# Nanobody replacements against a bacterial phosphoglycerate mutase

The target is a bacterial phosphoglycerate mutase: MLRSRTPFIPALASLALCGGQALAQDTASVAALVDALQSGGHILYVRHAMTETDYADQVAAKLGDCATQRVLSEAGWQQAKAIGAAISALEIPVGDVVSSEYCRAWQTADLAFGRYRQDAALNFAPAEDYTQSDLDMMSANVATVMTQIPQDGNLVIVGHDDPFEAATGIYPEPQGVAYVIAPRDDGFTVLGRIGPDDWPAS

The starting nanobody, numbered sequentially along its chain: QVQLQESGGGLVQPGGSLRLSCAASGSSISDYYTGWYRQAPGKQRELVAAIRSGGRKLYADSVKGRFTISRDNAKNTVYLQMNSLKPEDTAVYYCTAMKLLFVPDYWGQGTQVTVSS

Modelled complex:
Amino acid sequence: MLRSRTPFIPALASLALCGGQALAQDTASVAALVDALQSGGHILYVRHAMTETDYADQVAAKLGDCATQRVLSEAGWQQAKAIGAAISALEIPVGDVVSSEYCRAWQTADLAFGRYRQDAALNFAPAEDYTQSDLDMMSANVATVMTQIPQDGNLVIVGHDDPFEAATGIYPEPQGVAYVIAPRDDGFTVLGRIGPDDWPAS
Amino acid sequence: QVQLQESGGGLVQPGGSLRLSCAASGSSISDYYTGWYRQAPGKQRELVAAIRSGGRKLYADSVKGRFTISRDNAKNTVYLQMNSLKPEDTAVYYCTAMKLLFVPDYWGQGTQVTVSS
Repeated sequence: MLRSRTPFIPALASLALCGGQALAQDTASVAALVDALQSGGHILYVRHAMTETDYADQVAAKLGDCATQRVLSEAGWQQAKAIGAAISALEIPVGDVVSSEYCRAWQTADLAFGRYRQDAALNFAPAEDYTQSDLDMMSANVATVMTQIPQDGNLVIVGHDDPFEAATGIYPEPQGVAYVIAPRDDGFTVLGRIGPDDWPAS
Repeated sequence: QVQLQESGGGLVQPGGSLRLSCAASGSSISDYYTGWYRQAPGKQRELVAAIRSGGRKLYADSVKGRFTISRDNAKNTVYLQMNSLKPEDTAVYYCTAMKLLFVPDYWGQGTQVTVSS
């Protein structure tokens, strides 16, 4: 099995692709993940910040119309700003910032980084229950972004739980969690996660 | 370790219904995706349905609208209600538990479902 080690990551233990067996941490430490991000060349997938919890919009939401969509809570606004401030204070180089077309995602990007572009490839499928075709579509779409080699700094993606789960098999919890991803020629490797409250002080 | 035991398979006519059950033991399945795969003769195993605790349900395109997956965490049991059965649903049905979606860690022994006149 191939050990997963990229030239952009300081000395992380290899992923235990060595013999269907995997070595590497089940998750890298937060300190190791911050070191990797400080080096650039990685992808940071952020699940949008906290929303109000009394409204589901999986089918009812209309793109381009925030009034139809589940909104960030006040705590979510503060969380998005705090994530951005932590990333800035740690001097993590941020290249492109890409969000889904849903308001909670691009608003999280805007609050955290002050800039973003939208990409429909990051949208969730508008269904309450999914088929395999829905998951295959979301996985293929997200992969077009998660396999890009960042040209400068890190690529930041602000997205949703369902497309990430479709692509990785991992449910990203809680809202505001960030996953550190190493792009590869033929895919990507998930290195670990940083919870929304787990960013170290500078 | 999780052990999975299926029940409820059998012979049924087209248009009929069956309810499969999968009892888990050894450990709680609440932290797992749980679901059903099936394998027809000469074919590869395919995902039929999956559910995570409190999460969204997933169905194969060919069964959506006819099959319903559910989970009872108190009984550590997963169910598959199969309605409007068709001959192409004939297969061995396997219960699974997965830490990562689509990566089964545990399998049951399987239960045969046969849909025939």

Nothing here is measured experimentally; the structures and binding effects are all computational predictions.

## The CDR2 strand

The first mutant, Lys57Arg/Leu58Ile, outperforms the starting nanobody in silico. Lys57 lies against target Asp129 and shares a backbone hydrogen bond with target Tyr130. Arginine keeps both contacts and adds a salt bridge to Asp129. Next door, Leu58 touches target Tyr130, Thr131 and Leu135, whereas isoleucine, in a shifted pose, retains only Leu135. The salt bridge is a tempting explanation, but this comparison cannot separate the replacements. Both are carried into the running best.

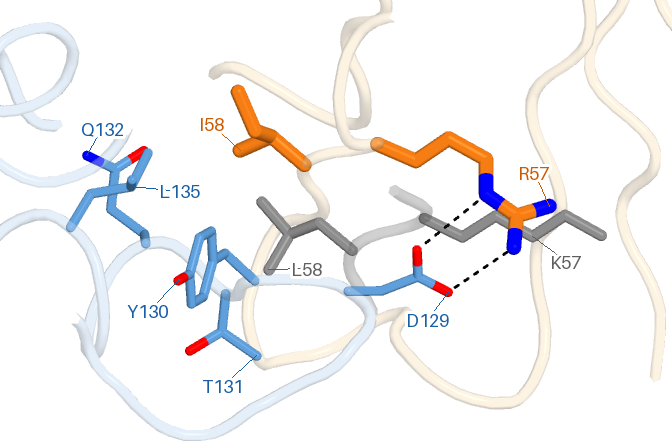
Lys57Arg/Leu58Ile, with old side chains in gray, new ones in orange, and target Asp129, Tyr130, Thr131, Gln132 and Leu135 in blue. Dashes in these pictures mark polar contacts in a single prediction; some don't hold up in repeat predictions, and the text doesn't count them.

## CDR3 and the aromatic contacts

Leu100Ile, in CDR3, makes the modelled interaction stronger and is also kept. The pose adjusts, and the side chain moves from target Ile170 to Gly169. Since the two isomers are similarly hydrophobic, the gain probably comes from how the β-branched shape fits this target loop.

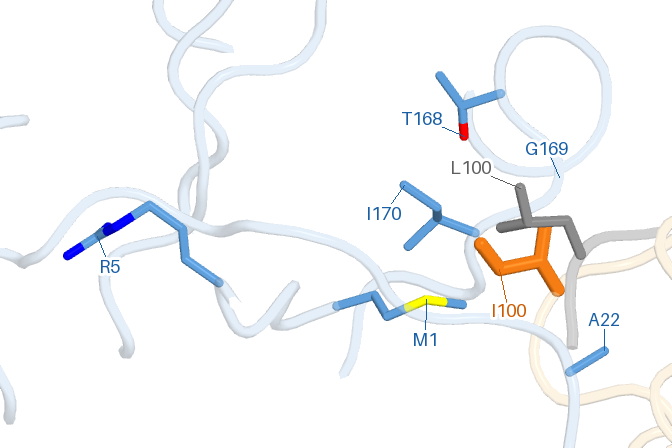
Leu100Ile beside target Thr168, Gly169 and Ile170.

Tyr59Asn/Phe102Leu is a poorer predicted binder than the running best. In CDR2, Asn59 preserves the backbone hydrogen bonds to target Tyr130 and Gln132 but loses the tyrosine's contact with Asp129. In CDR3, Leu102 only grazes target Gln132 and Leu135, where the phenyl ring rests. Losing either ring could account for the decline.

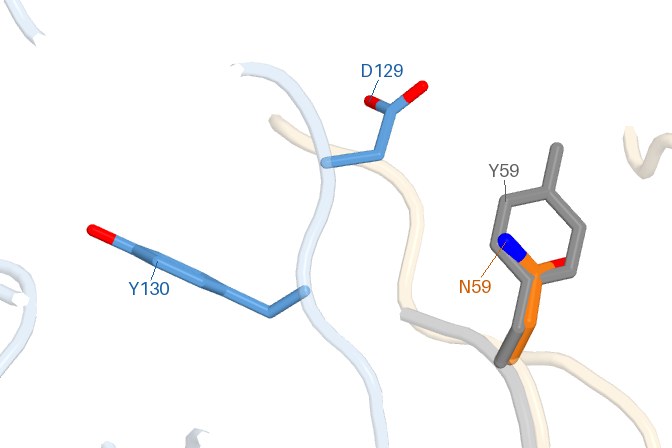
Tyr59Asn with target Asp129 and Tyr130.

## Around target Glu165 and Tyr171

Arg52Leu, in CDR2, underperforms the running best in silico by a wide margin. Arg52 lies against target Tyr171, and the mutant cannot be placed reliably on the target. A hydrophobic side chain alone seems a poor substitute for arginine here.

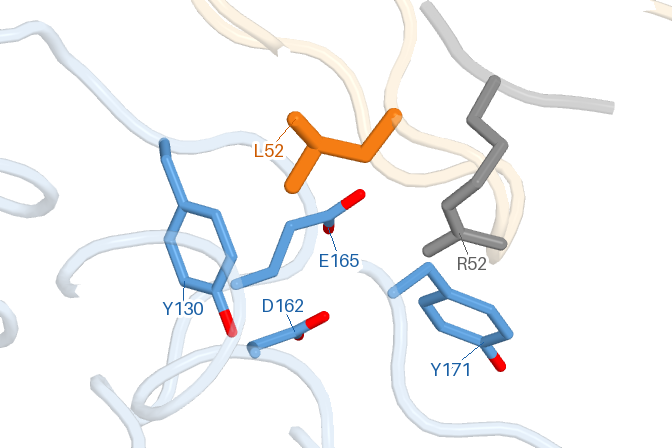
Arg52Leu among target Tyr130, Asp162, Glu165 and Tyr171.

With Arg52Thr, the modelled interaction also gets much weaker, again without a trustworthy pose. As neither leucine nor a small polar residue serves, the position probably needs arginine's reach to target Tyr171, its positive charge near an acidic surface, or both.

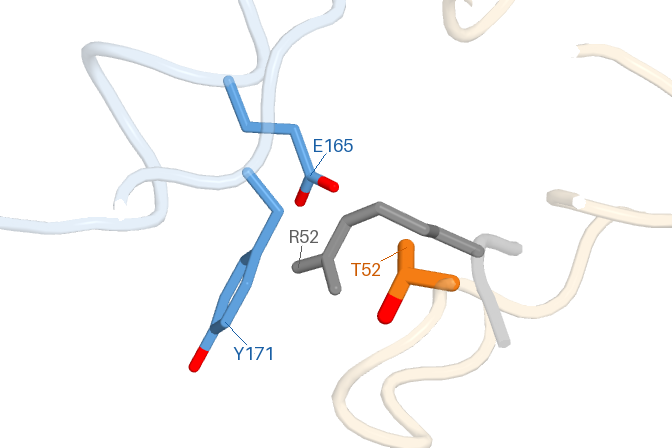
Arg52Thr with target Glu165 and Tyr171.

Tyr33Arg, in CDR1, gives a far poorer predicted binder. Tyrosine both rests against target Glu165 and hydrogen bonds to it, and arginine trades this for a salt bridge. The pose moves, with binder Arg52 pairing with target Asp162 and binder Asp61 losing its packing against target Ser133. The new charge pairs apparently do not make up for the ring's fit.

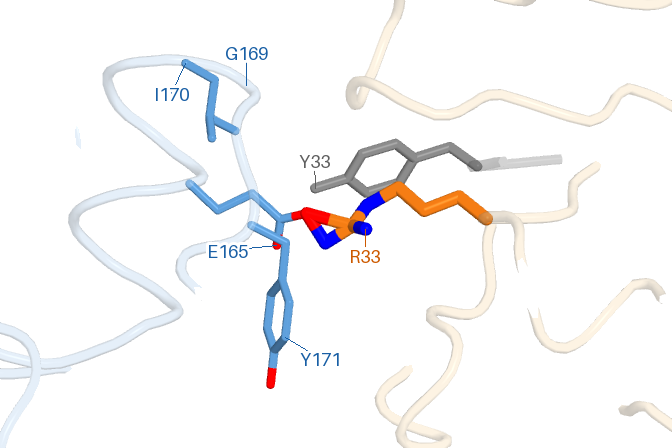
Tyr33Arg near target Glu165, Gly169, Ile170 and Tyr171.

## The target's Asp129 and Gly169 loops

Arg57Asn/Leu101Glu falls far below the running best in silico and yields no dependable pose. Asparagine cannot supply Arg57's salt bridge to target Asp129. In CDR3, Leu101 sits against target Glu165 and Gly169, so a glutamate there would bring like charges together. Either change could be responsible.

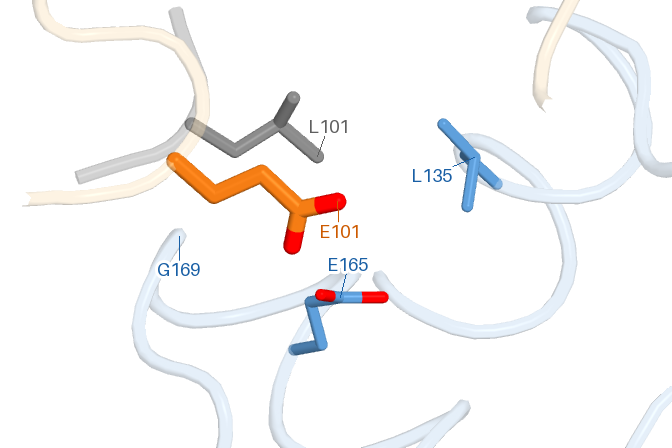
Leu101Glu, laid onto the earlier design's pose, with target Leu135, Glu165 and Gly169.

Gly55Asp/Arg57Lys greatly weakens the modelled interaction. Position 55 in CDR2 makes no persistent contact as either residue, and Lys57 keeps the backbone bond to target Tyr130 but lets go of Asp129. In the altered pose, binder Arg52 leaves target Tyr171, while binder Arg56 swaps packing against target Gln58 and Tyr130 for a salt bridge to Asp161. The loop may need glycine's flexibility, though the loss of Arg57 confounds that reading.

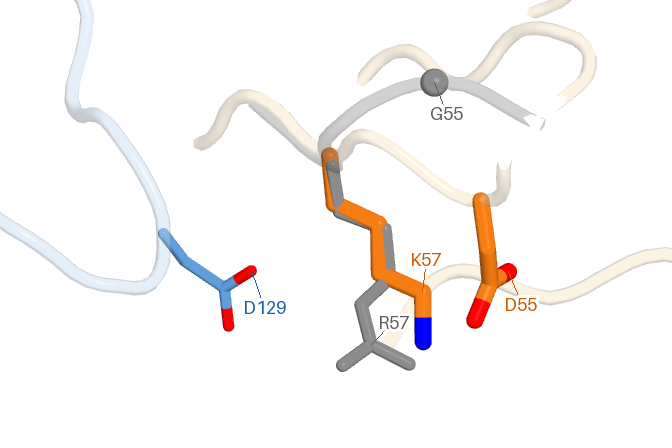
Gly55Asp/Arg57Lys near target Asp129, with the old binder laid onto the new pose.

Leu101Asn is a much poorer predicted binder than the running best. The backbone hydrogen bond and packing with target Gly169 survive, but the contact with Glu165 goes, and neighbouring binder Phe102 comes away from target Gln132. This single replacement suggests that leucine's nonpolar bulk matters even when the backbone bond is intact.

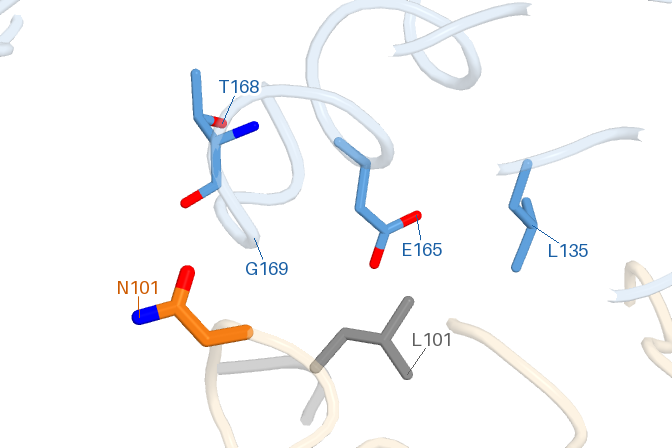
Leu101Asn with target Leu135, Glu165, Thr168 and Gly169.

## The flanks of CDR3 and binder position 52

Tyr106Trp underperforms the running best in silico. Neither ring holds a steady contact with the target, although the pose shifts and binder Ile100 picks up target Leu23. The contacts do not explain this loss.

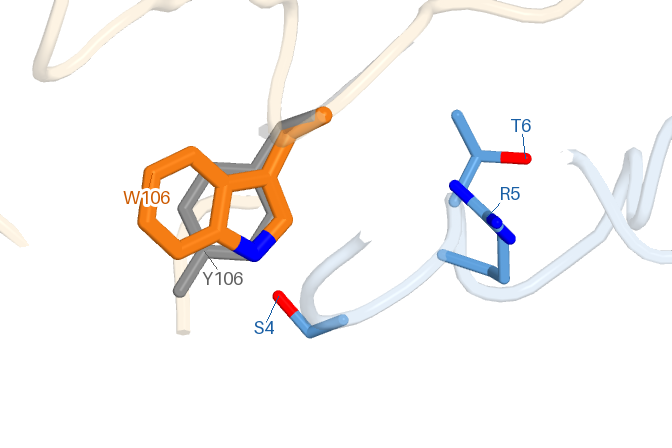
Tyr106Trp with target Ser4, Arg5 and Thr6, the old binder laid onto the new pose.

For Arg52Leu/Ile100Arg, the modelled interaction is far weaker. Position 52 moves from target Tyr171 to Tyr130 and Glu165, and position 100 from target Gly169 to Ile170. Binder Tyr33 and Ser53 gain hydrogen bonds, but binder Arg57, Asp61 and Leu101 lose packing against target Asp129, Ser133 and Glu165, respectively. Arg52Leu is already very costly alone, so this says little about arginine at 100.

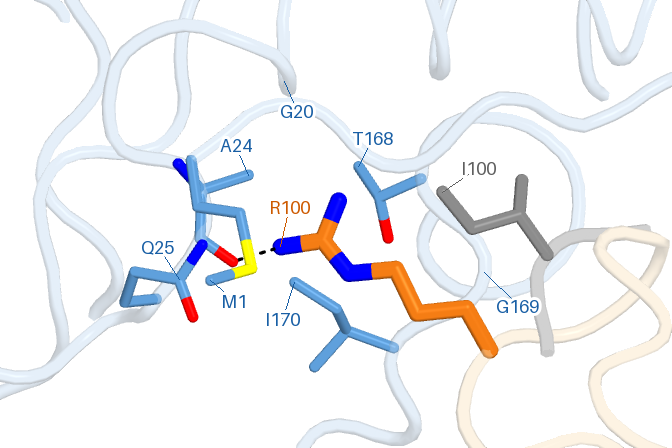
Ile100Arg near target Thr168, Gly169 and Ile170.

Lys99Ile/Tyr106Trp comes out a far poorer predicted binder than the running best. Lys99 has no lasting contact, isoleucine merely brushes target Leu23, Gln25 and Gly169, and Trp106 again finds no steady partner. The drop exceeds that of Tyr106Trp alone, which hints that Ile99 adds to the harm, though these faint contacts do not show how.

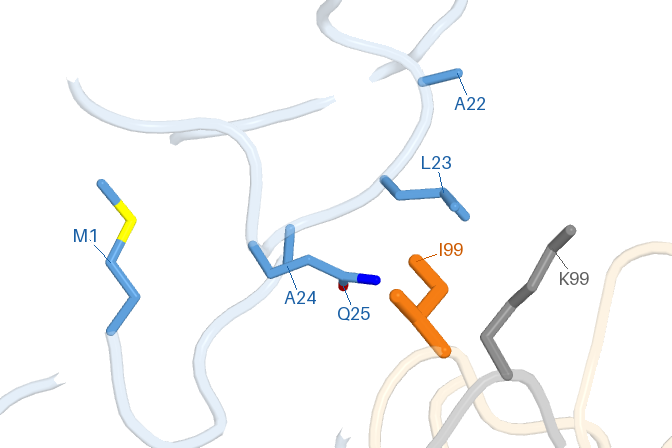
Lys99Ile beside target Ala22, Leu23, Ala24 and Gln25.

## CDR2 and the neighbouring loops

Ile58Leu, which restores the starting residue, heavily underperforms the running best in silico. Leucine regains target Tyr130 and Thr131 alongside Leu135, while binder Leu101 loses target Glu165. This isolates one half of the first mutant and shows that isoleucine matters in the present background, despite touching less of the target. Its β-branching may suit the extended strand better.

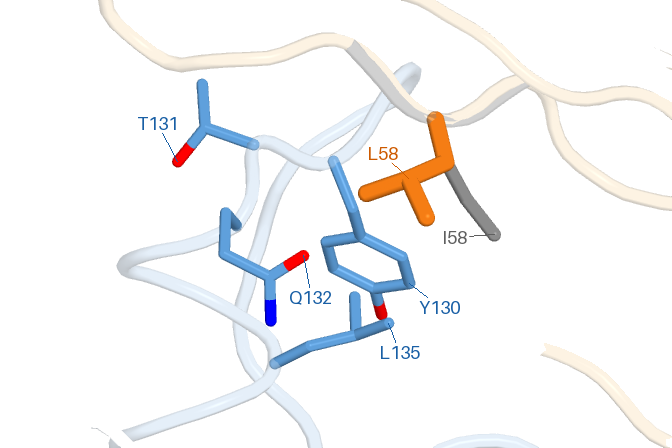
Ile58Leu with target Tyr130, Thr131, Gln132 and Leu135, the old binder laid onto the new pose.

Arg56Leu/Val103Glu weakens the modelled interaction. Arg56 forms a salt bridge with target Asp162, hydrogen bonds to Gln58 and the Glu128 backbone, and lies against Gln58 and Tyr130. Leucine keeps only the Tyr130 contact. Position 103 in CDR3 has no steady partner either way, and binder Leu101 slips off target Glu165. The lost polar network is the likelier cause, but Glu103 may contribute.

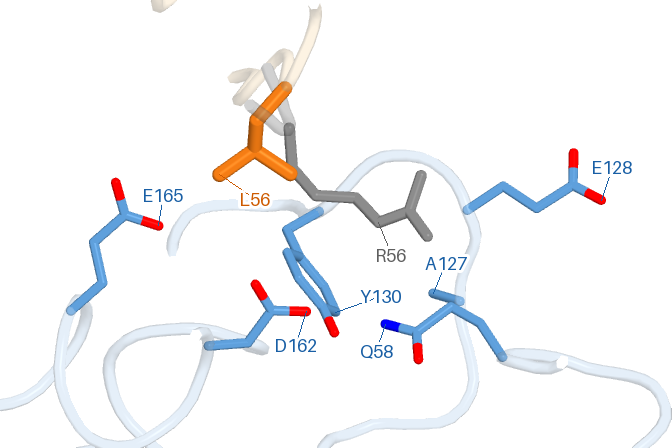
Arg56Leu among target Gln58, Glu128, Tyr130 and Asp162.

Tyr33Val/Arg57Glu is a much poorer predicted binder, and its placement is uncertain. Valine lacks the ring and hydroxyl that engage target Glu165, while glutamate would face target Asp129 with a like charge. Both are plausible liabilities.

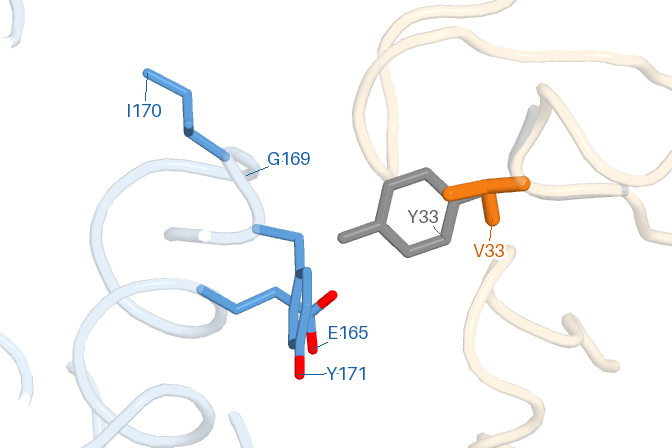
Tyr33Val, laid onto the earlier design's pose, with target Glu165, Gly169, Ile170 and Tyr171.

Arg57Val/Tyr59Asp also underperforms severely in silico, with no reliable pose to inspect. In the running best, both side chains lie against target Asp129. Removing the positive charge and adding a negative one probably makes this stretch repel the acidic loop.

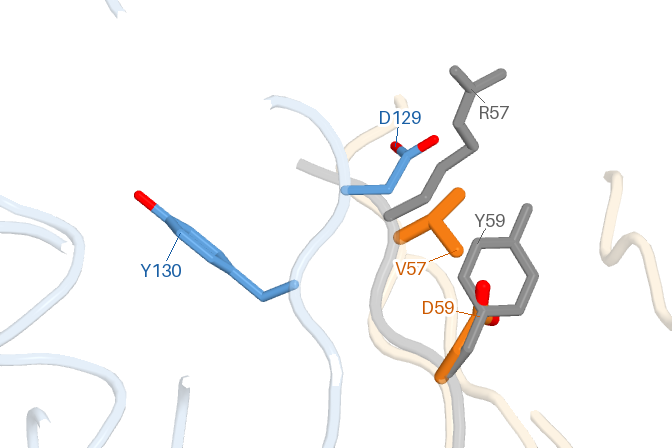
Arg57Val/Tyr59Asp with target Asp129 and Tyr130.

With Ile58Trp, the modelled interaction gets far weaker and no convincing complex emerges. Ile58 meets target Leu135 from between two binder residues whose backbones bond to the target, and an indole may be too bulky to allow that pairing. Given the leucine result, shape seems to matter as well as size.

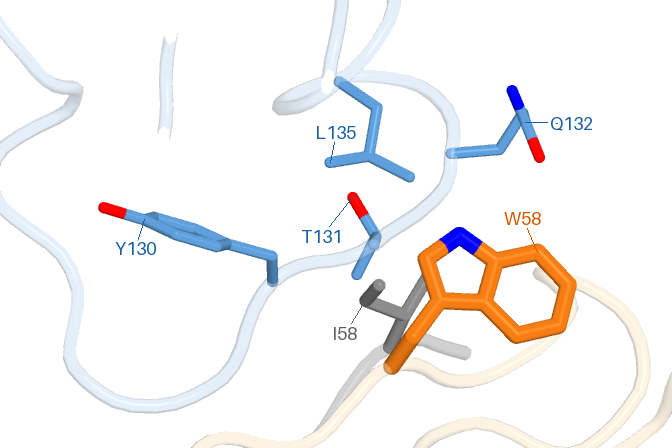
Ile58Trp beside target Tyr130, Thr131, Gln132 and Leu135.

## The rim of CDR3

Lys99Glu/Val103Ser outperforms the running best in silico, and both replacements are kept. Neither old residue has a steady contact. In the shifted pose, Glu99 only skims target Gly169, and Ser103 still has no regular partner. The contacts leave the gain unexplained; an effect on CDR3 conformation is possible, and neither replacement can be credited alone.

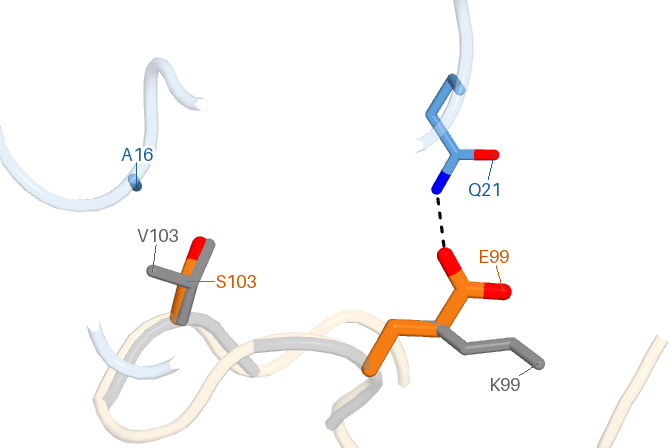
Lys99Glu/Val103Ser with target Ala16 and Gln21, the old binder laid onto the new pose.

## The whole interface

The best design overall carries Lys57Arg/Leu58Ile/Lys99Glu/Leu100Ile/Val103Ser. It is a far better predicted binder than the start, and its interface is modelled with confidence.

Its sequence: QVQLQESGGGLVQPGGSLRLSCAASGSSISDYYTGWYRQAPGKQRELVAAIRSGGRRIYADSVKGRFTISRDNAKNTVYLQMNSLKPEDTAVYYCTAMEILFSPDYWGQGTQVTVSS

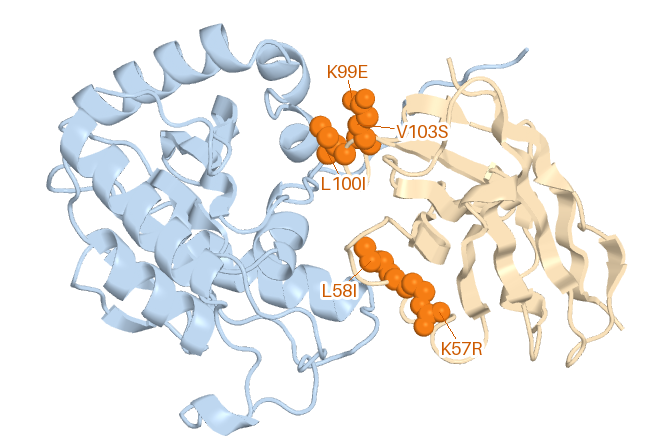
The final complex, with the target in pale blue, the binder in pale orange and the side chains that differ from the start as orange spheres.

The predictions favor a CDR2 strand whose backbone at 57 and 59 pairs with target Tyr130 and Gln132. Along it, they prefer Arg57 and Tyr59 against target Asp129, and isoleucine at 58 against target Leu135. Framework Asp61 extends this edge through hydrogen bonds to target Thr131 and Ser133.

Long, basic side chains are favored at binder positions 52 and 56. In the final model, Arg52 meets target Tyr171 and forms a salt bridge with Glu173, while Arg56 lies among target Gln58, Glu128, Tyr130 and Asp162. Target Glu165 appears best served by the ring and hydroxyl of binder Tyr33. CDR3 supplies nonpolar packing, with Ile100 and Leu101 at target Gly169 and Phe102 at target Gln132 and Leu135, and the polar pair Glu99 and Ser103 is favored on either side.

The predictions argue against shortening Arg52, arginine at 33, leucine or tryptophan at 58, a polar residue at 101 and tryptophan at 106. Acidic replacements in CDR2 also look unfavorable, although that evidence comes only from double mutants.